The binder covers an acidic, largely helical face of a phage gp6-like head-tail connector protein from Neisseriaceae. A helix runs through the middle of this patch, exposing small and hydrophobic side chains beside its glutamates, with loops on either side. All structures and binding effects described here come from computation, and none was measured.

The target sequence is: MKFITVEELKLWARIDEDGEPDSFFEALIEAASAVVLDHIGKPEHIGWDLKKPATMPKQVKQAVCLAAAALYADRENGNPLTPAVRAILMPLRSLPYA

The starting antibody Fv, numbered sequentially along each chain, is: VH: EVQLVQSGPELKKPGASVKVSCKASGYTFTAYVMNWVRQAPGQGLEWMGWIYVQVAHPTYADDFKGRFVFSLDTSVSTAYLQISSLKAEDTAVYYCERVSRTSNWGQGTLVTVSS VL: DIQVTQSPSSLSASVGDRVTITCITSTDISDKLNWYQQKPGKVPKLLISGASTLQPGVPSRFSGSGSGTDFTLTISSLQPEDVATYYCLQDKRRPLTFGQGTKVEIK

Modelled complex:
């Protein structure tokens, strides 16, 4: 699953047109989207129906952009779940109250 | 120099499994995407999918969801294609290809499935 | 899915002839089209990326043109070593789709 476009990522991260082919960025975005979705866990608990893109929380695009940028910035050791990504996603994870 | 060296040809019976290896050298393995491409005898090239190596995230073309599995062993810079429940129509040359500006191909692995 | 229609499926030409191969896509892919050469018994080799960018080491008789939906590979003066099957590939979005190939032979 892919939650942002290659165009959106390139604009957000200011990536040059002379970089890798678009298929590289497609694969990167699918990987980052998968990591973000897995971190959220249960999208249905926050009203996100994966079959209905309009139900996607707006914070998901920003989280995926940040995660993809982190992987791209350090292609050997980059961690897509940066502190910023985790902070954005924390309200989207259902937290139990005692 | 970038090299992708694939495992040798395989002769299998229907219902068996096969695992094709693609060993990379000459670049940072985790920094790139690996495509898998199929070419049936006398036919054209068909994109099977890719794996984003850094986090081992595979993406499959629709026709290759199910019996086809991409995997990695980063300790030996090797990508794998596993095909289960082999059918005669799986007979083809299977290529690995590093997604990059220059595009780098393995030499191909012929998998023959016959009764 | 983006359909890629490549023509002709085969051709025969004489050494020195100008050869033109075309690919037409079902939707606008900007310049995200690559051309590959596969000589008999060999692996595919990238000739041209981004519709028109010639790869290092590729002879200057090869050129690519086009944008949007219509793309052309031209060999200005066919040589015996150019006997191969040529494929285009759209690289705009998955699934990546190859043209069916054009087999080029010498008369």
């Amino acid at each position: 699953m892919k939650f942002i476009t290659v165009e959106e990522l390139k604009l957000w991260a200011r990536i040059d047109e002379d970089g890798e082919p678009d298929s590289f960025f497609e694969a990167l975005i699918e990987a980052a989207s998968a990591v973000v979705l897995d971190h959220i866990g249960k999208p249905e608990h926050i009203g996100w129906d994966l079959k209905k893109p309009a139900t996607m929380p707006k914070q998901v695009k920003q989280a995926v952009c940040l995660a993809a940028a982190a992987l791209y910035a350090d292609r050997e050791n980059g961690n897509p779940l940066t502190p910023a990504v985790r902070a954005i996603l924390m309200p989207l994870r259902s937290l139990p109250y005692a | 120099e970038v090299q992708l060296v694939q495992s040798g040809p395989e002769l299998k019976k229907p219902g068996a499994s096969v695992k094709v290896s693609c060993k990379a050298s000459g670049y940072t393995f985790t920094a790139y995407v690996m495509n898998w491409v199929r070419q049936a005898p006398g036919q054209g090239l068909e994109w099977m999918g890719w794996i984003y190596v850094q986090v081992a995230h595979p993406t499959y073309a629709d026709d290759f969801k199910g019996r086809f599995v991409f995997s990695l062993d980063t300790s030996v810079s090797t990508a794998y294609l596993q095909i289960s429940s082999l059918k005669a129509e799986d007979t083809a040359v299977y290529y690995c290809e590093r997604v990059s500006r220059t595009s780098n191909w393995g030499q191909g692995t012929l998998v023959t499935v016959s009764s | 899915d983006i359909q890629v229609t490549q023509s002709p499926s085969s051709l025969s030409a004489s050494v020195g002839d100008r050869v033109t191969i075309t690919c037409i896509t079902s939707t606008d892919i900007s310049d995200k089209l690559n051309w590959y050469q596969q000589k008999p018994g060999k692996v595919p080799k990238l000739l041209i990326s981004g519709a028109s960018t010639l790869q290092p080491g590729v002879p200057s008789r090869f050129s690519g043109s086009g944008s949007g939906t219509d793309f052309t590979l031209t060999i200005s003066s066919l040589q015996p070593e150019d006997v191969a099957t040529y494929y285009c590939l759209q690289d705009k979005r998955r699934p990546l789709t190859f043209g069916q190939g054009t087999k080029v032979e010498i008369k």

Heavy-chain Trp50 and Tyr52 lie against the central helix, while the light chain offers polar groups to its first turns and acidic edge. This design is the current lead to begin with.

The first candidate is heavy-chain His57Gly + Ser100Thr. The histidine rests on the target's Glu30, Ala31 and Ala34, while the serine only grazes Glu20 and Pro21. Computed binding goes down sharply, and no reliable complex emerges. Glycine probably leaves that part of the helix uncovered and loosens CDR-H2, though neither swap is tested alone.

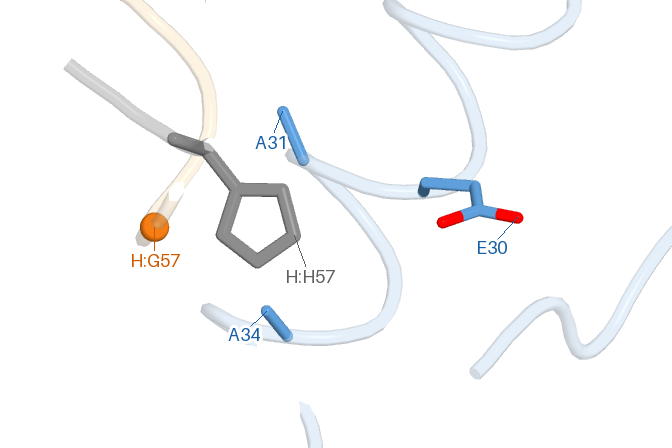
Heavy-chain His57Gly, overlaid on the earlier pose beside target Glu30, Ala31 and Ala34, with the old side chain gray, the new residue orange and the target blue. Dashes in these pictures mark polar contacts in a single prediction; the text follows the consensus of the predictions, so the two can differ.

Next comes heavy-chain Thr28Lys with light-chain Asp91Tyr + Lys92His. Thr28 lies against the target's Glu76, Asp91 hydrogen-bonds to its Ser23, and Lys92 brushes its Glu26. Predicted affinity is far lower, and the placement is too uncertain to read contacts from. A tyrosine may be too bulky where a short carboxylate meets the serine.

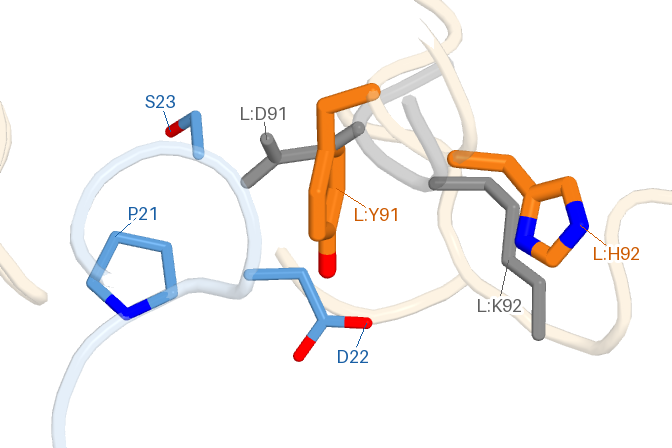
Light-chain Asp91Tyr + Lys92His near target Pro21, Asp22 and Ser23.

Heavy-chain Val99Ile adds one carbon to a CDR-H3 residue that sits on the target's Ser23 and Phe24. This is predicted to boost binding, and it becomes the current lead. Isoleucine keeps both partners and plausibly fills the space beside the phenyl ring better. Light-chain Lys92 also picks up a salt bridge to target Glu7.

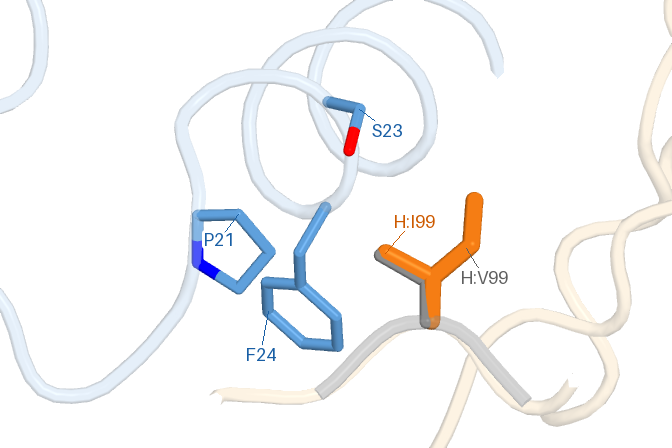
Heavy-chain Val99Ile with target Pro21, Ser23 and Phe24.

In heavy-chain Tyr32His + Val55Leu, both old residues are peripheral: the tyrosine skims the target's Glu20, Phe24 and Arg75, and the valine its Ala31 and Leu71. Computed binding goes up, and both swaps are carried forward. Leu55 now packs against those two hydrophobic partners, while His32 only grazes Arg75. Leucine's longer reach is an appealing explanation, but neighbouring heavy-chain Gln54 also rearranges, and the credit cannot be divided.

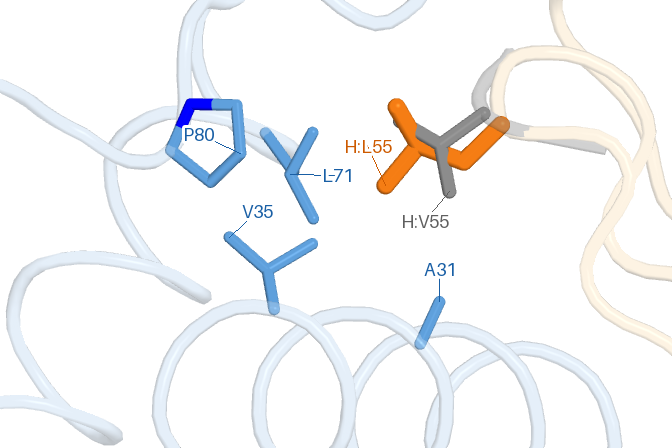
Heavy-chain Val55Leu with target Ala31, Val35, Leu71 and Pro80.

Heavy-chain Ala31Pro + Tyr52Leu is paired with light-chain Lys92Gly. The alanine makes a backbone hydrogen bond to target Arg75, the tyrosine covers target Ala27, Leu28, Ala31 and Leu71, and the lysine pairs with target Glu7. The candidate is predicted to bind much more weakly. The hydrogen bond and salt bridge disappear, and leucine reaches only Leu28, so the damage could come from any of the three sites.

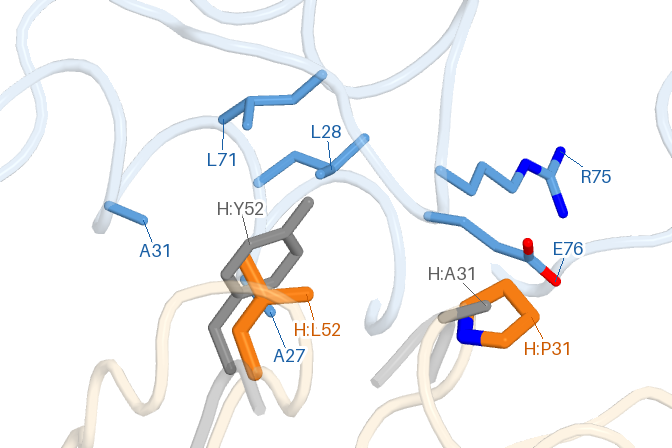
Heavy-chain Tyr52Leu + Ala31Pro with target Ala27, Leu28, Ala31, Leu71, Arg75 and Glu76.

Another candidate alters the same heavy-chain positions with Ala31Met + Tyr52Ser and adds light-chain Leu96Tyr, at a residue resting on target Ser23. It is expected to reduce affinity greatly. The antibody shifts, putting Met31 on the target's Val35 and Pro80 and Ser52 on its Glu30, while Tyr96 stays on Ser23. Removing the ring at position 52 may take away something that holds the antibody in register.

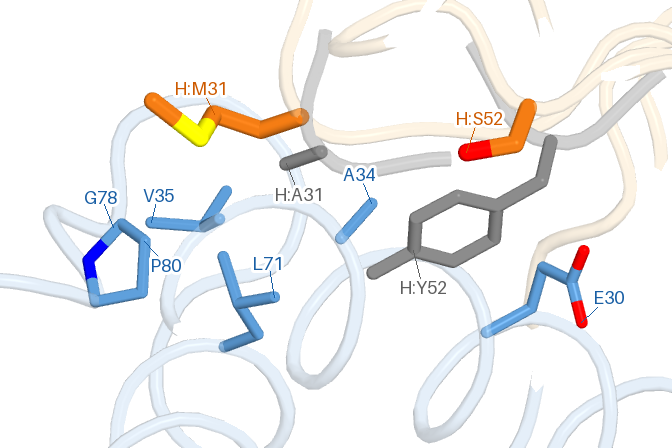
Heavy-chain Ala31Met + Tyr52Ser, with the old binder overlaid on the new pose, among target Glu30, Ala34, Val35, Leu71, Gly78 and Pro80.

Heavy-chain Arg101Phe + Ser103Gly comes with light-chain Arg93Thr. In the current lead, Arg101 lies on the target's Gly19, Ser103 has no stable contact, and Arg93 just reaches the target's Glu26. Predicted affinity is higher, so all three swaps are kept. Phe101 spreads over target Gly19, Glu20 and Pro21, Thr93 hydrogen-bonds to Glu26, and Gly103 stays clear. A flat ring suits exposed backbone and proline, although the new hydrogen bond could matter as much.

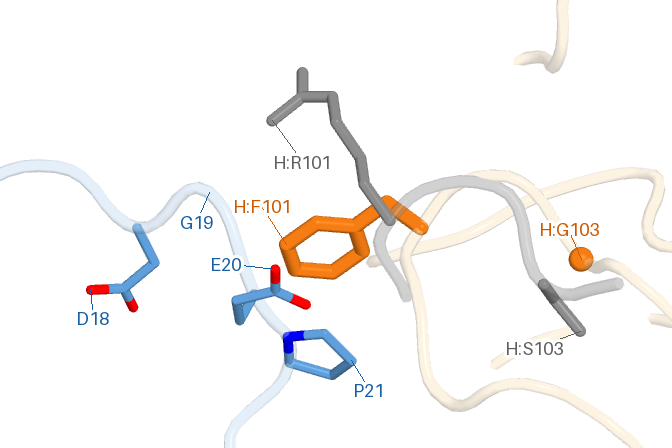
Heavy-chain Arg101Phe + Ser103Gly beside target Asp18, Gly19, Glu20 and Pro21.

Heavy-chain Ile99His + Ser100Tyr + Phe101Asp rewrites the heart of CDR-H3. Here the isoleucine covers target Pro21, Ser23 and Phe24, the serine skims the adjoining loop, and the phenylalanine lies across it. Computed binding goes down steeply. His99 hydrogen-bonds to Ser23 and Tyr100 settles on Glu20 and Pro21, but Asp101 finds no lasting partner. The likely costs are lost hydrophobic packing and a carboxylate beside an already acidic loop.

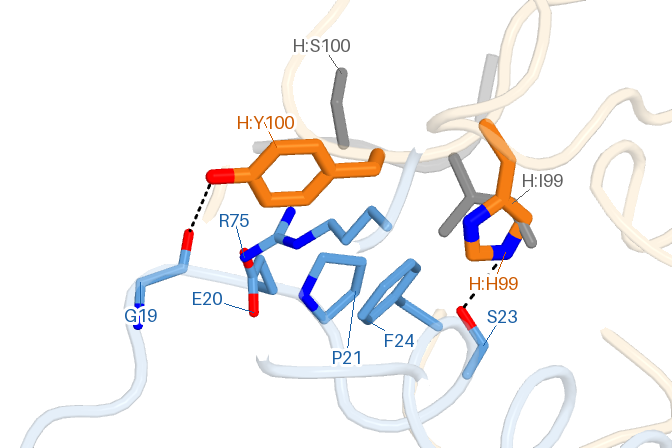
Heavy-chain Ile99His + Ser100Tyr with target Gly19, Glu20, Pro21, Ser23, Phe24 and Arg75.

With heavy-chain Thr28Arg + Tyr52Met, the residues replaced are those on target Glu76 and on target Ala27, Leu28 and Ala31. The pair is predicted to diminish binding. Yet Arg28 forms a salt bridge with Glu76, and methionine retains those three helix contacts. Perhaps a flexible chain fits less snugly than a ring, and an exposed ion pair repays little.

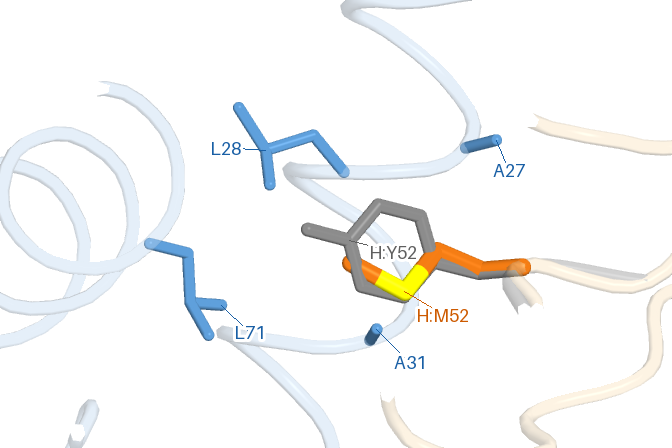
Heavy-chain Tyr52Met with target Ala27, Leu28, Ala31 and Leu71.

Heavy-chain Val33Thr + Leu55Gly + Ser100Thr changes a valine on the target's Phe24 and Ala27, a leucine on its Leu71, and the serine skimming its Glu20 and Pro21. Predicted affinity is much lower, with no trustworthy binding pose. Putting a hydroxyl against a hydrophobic surface and stripping off the leucine side chain are both plausible causes.

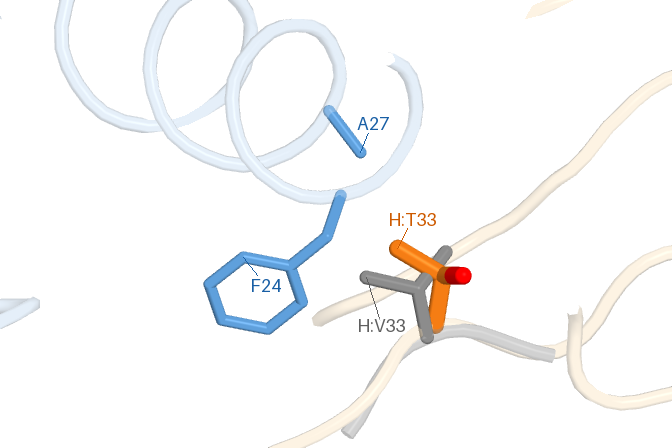
Heavy-chain Val33Thr, overlaid on the earlier pose, with target Phe24 and Ala27.

Heavy-chain Ser100Thr + Phe101Arg is combined with light-chain Arg94Thr. The first two sit by the target's Gly19 to Pro21, while Arg94 forms a salt bridge with target Glu30 and a backbone hydrogen bond with Glu26. Computed binding is essentially unchanged, and the current lead stays. Arg101 covers the same loop and adds a salt bridge to target Asp18, possibly offsetting what Thr94 gives up. Thr100 remains marginal, which suggests its partner swaps drove the two earlier collapses.

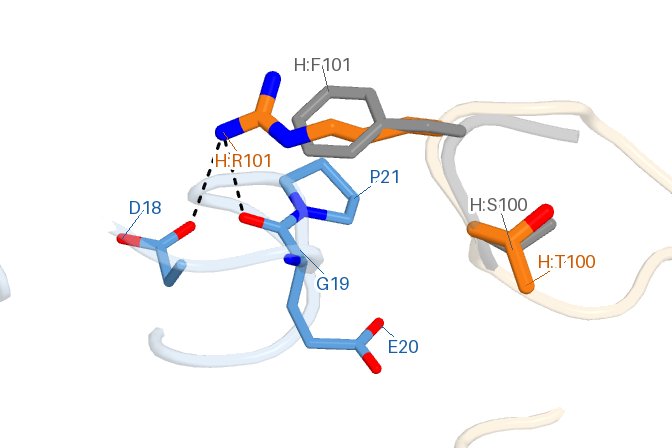
Heavy-chain Phe101Arg + Ser100Thr with target Asp18, Gly19, Glu20 and Pro21.

Heavy-chain Trp50Leu replaces the indole spanning the target's Ser23, Glu26 and Ala27. This single swap is expected to reduce affinity severely. Leucine holds only Ala27, and heavy-chain Gln54 loses its grip on target Glu76. The broad ring apparently covers a stretch of helix that a branched aliphatic side chain cannot.

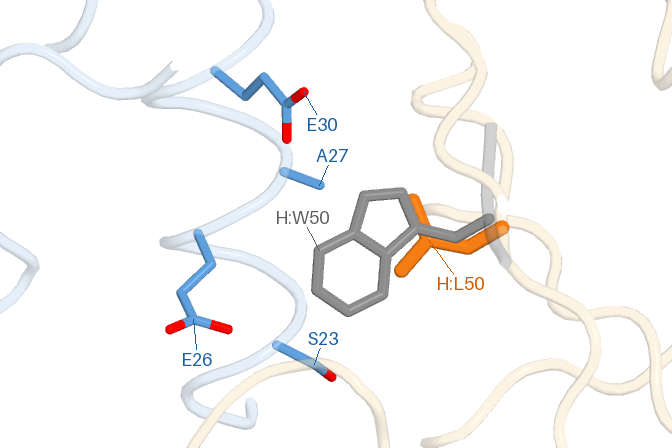
Heavy-chain Trp50Leu with target Ser23, Glu26, Ala27 and Glu30.

Heavy-chain Tyr52Phe + Thr59His joins light-chain Thr93Asn. The tyrosine lies on the central helix, and the threonines hydrogen-bond to target Glu30 and Glu26, respectively. This candidate is predicted to bind more weakly. Phe52 and His59 preserve their predecessors' contacts, but Asn93 loses the bond to Glu26, and heavy-chain Gln54 trades target Glu76 and Gly78 for Leu71, Asp74 and Arg75. The missing tyrosine hydroxyl is therefore only one possible cause.

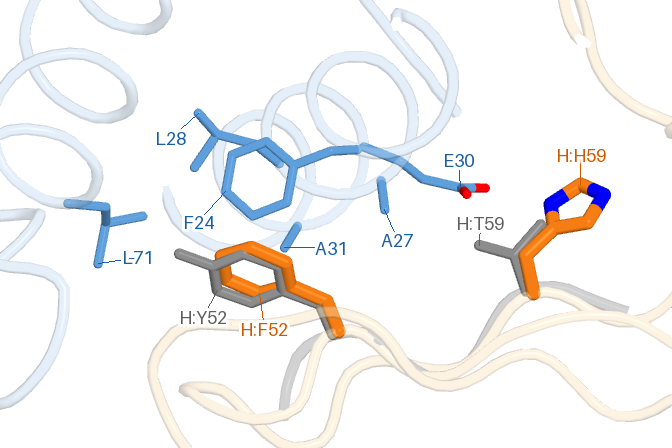
Heavy-chain Tyr52Phe + Thr59His with target Phe24, Ala27, Leu28, Glu30, Ala31 and Leu71.

Heavy-chain Tyr52Lys + Gln54Met + Phe101Leu removes the rings on the target's helix and Gly19 loop, along with an amide bonded to the backbone of target Glu76 and Gly78. Computed binding goes down drastically, and the model cannot place the antibody with any certainty. Lysine would bring charge onto a nonpolar patch, and methionine cannot reproduce the amide's hydrogen bonds.

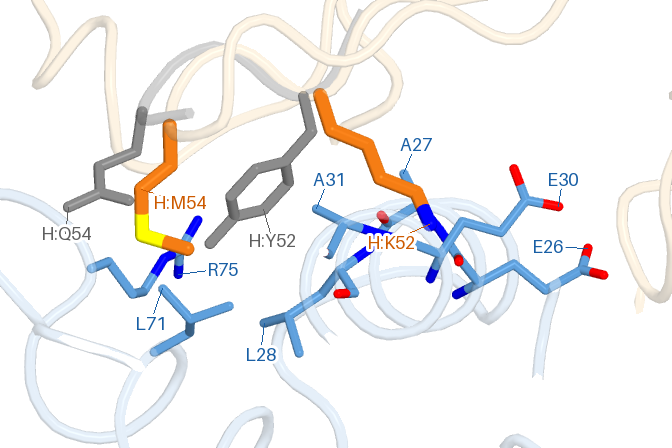
Heavy-chain Gln54Met + Tyr52Lys, overlaid on the earlier pose, with target Glu26, Ala27, Leu28, Glu30, Ala31, Leu71 and Arg75.

Heavy-chain Trp50Tyr + Leu55Tyr puts tyrosines in place of the indole over target Ser23, Glu26 and Ala27 and the leucine on target Leu71. Predicted affinity is far lower. Tyr55 extends to the target's Val35 and Pro80, but Tyr50 misses Ser23, just as leucine did. Aromatic character alone may be insufficient at position 50, though crowding at 55 cannot be excluded.

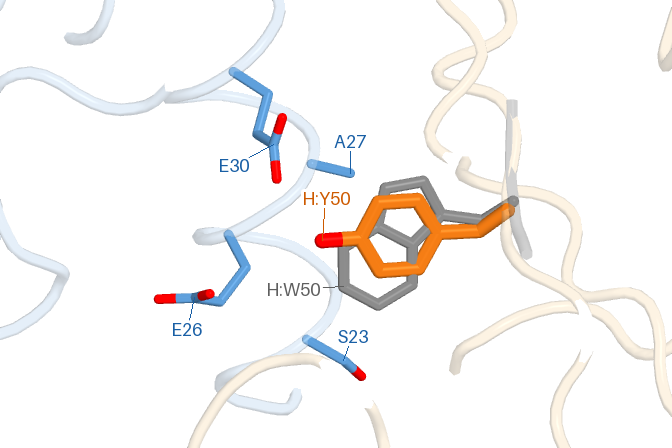
Heavy-chain Trp50Tyr with target Ser23, Glu26, Ala27 and Glu30.

In heavy-chain Tyr52Asn + Thr59Gly, smaller residues replace the ring on target Ala27, Leu28 and Ala31 and the hydroxyl bonded to target Glu30. The combination is predicted to diminish binding greatly, leaving no dependable complex. CDR-H2 presumably loses hydrophobic cover and a polar anchor at once.

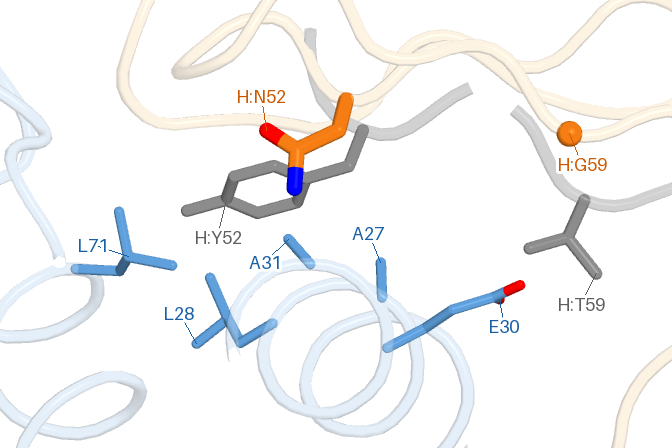
Heavy-chain Tyr52Asn + Thr59Gly, overlaid on the earlier pose, with target Ala27, Leu28, Glu30, Ala31 and Leu71.

Heavy-chain His32Tyr + Tyr52Leu reverses an earlier swap at a residue grazing target Glu20, Phe24 and Arg75, and again replaces the ring on the helix. Computed binding goes down. Tyr32 is as peripheral as the histidine, whereas Leu52 keeps target Leu28 but gives up Ala27 and Ala31. That shrunken footprint is the likelier cause.

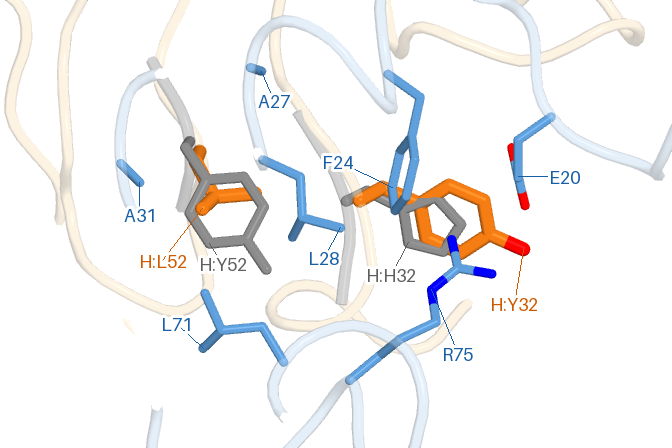
Heavy-chain Tyr52Leu + His32Tyr with target Glu20, Phe24, Ala27, Leu28, Ala31, Leu71 and Arg75.

Light-chain Asp91Met + Arg94Asn changes the hydrogen-bond partner of target Ser23 and the arginine that holds target Glu26 and Glu30. The candidate is expected to reduce affinity. Met91 only brushes the target's Pro21 to Ser23, and Asn94 offers Glu30 a neutral hydrogen bond in place of a salt bridge. Both changes probably weaken CDR-L3's polar hold.

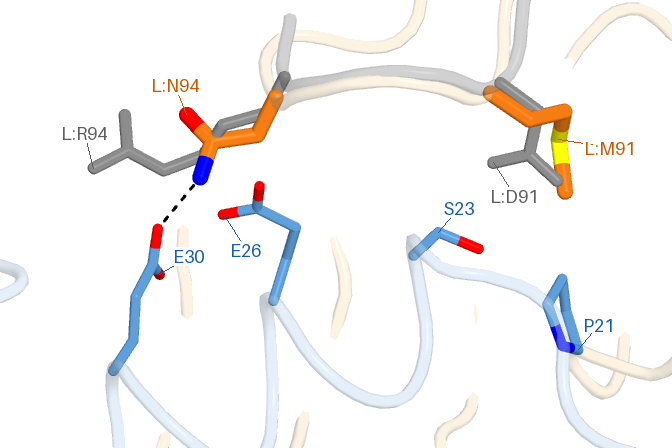
Light-chain Asp91Met + Arg94Asn with target Pro21, Ser23, Glu26 and Glu30.

The best design overall carries heavy-chain Tyr32His + Val55Leu + Val99Ile + Arg101Phe + Ser103Gly and light-chain Arg93Thr. It is predicted to bind much more tightly than the starting antibody, with a confidently modelled interface.

Its sequence is: VH: EVQLVQSGPELKKPGASVKVSCKASGYTFTAHVMNWVRQAPGQGLEWMGWIYVQLAHPTYADDFKGRFVFSLDTSVSTAYLQISSLKAEDTAVYYCERISFTGNWGQGTLVTVSS VL: DIQVTQSPSSLSASVGDRVTITCITSTDISDKLNWYQQKPGKVPKLLISGASTLQPGVPSRFSGSGSGTDFTLTISSLQPEDVATYYCLQDKTRPLTFGQGTKVEIK

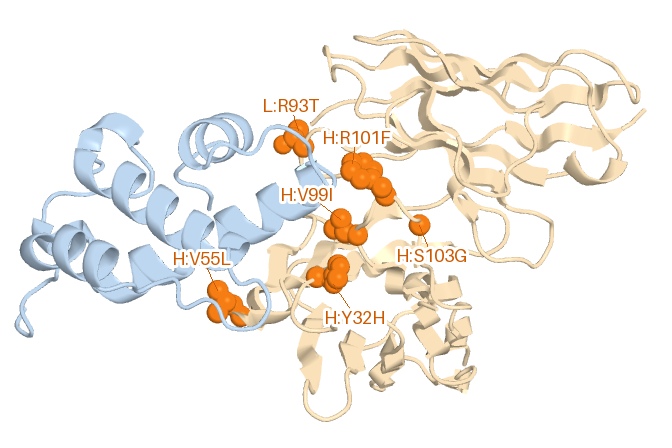
The whole final complex, with the target pale blue, the binder pale orange and side chains that differ from the start shown as orange spheres.

The predictions favor broad rings over the target's helix from Ser23 to Ala31. Heavy-chain Trp50 is the clearest case, and every candidate replacing heavy-chain Tyr52 also fares worse, although always with other swaps present. Around these rings they favor aliphatic packing, with heavy-chain Val33 and Ile99 on target Phe24 and Leu55 on target Leu71. The target's Gly19 to Pro21 loop appears to accept either phenylalanine or arginine at heavy-chain 101.

At the rim, the favored design uses well-placed polar groups: light-chain Asp91 for target Ser23, light-chain Thr93 for Glu26, light-chain Arg94 and heavy-chain Thr59 for Glu30, and heavy-chain Gln54 for the backbone of Glu76 and Gly78. The predictions argue against shrinking the central rings, cutting CDR-H2 contact residues back to glycine, placing polar side chains on the hydrophobic patch, or adding acid beside the acidic loop. They also suggest that an extra salt bridge at the edge may not make up for disturbing the centre.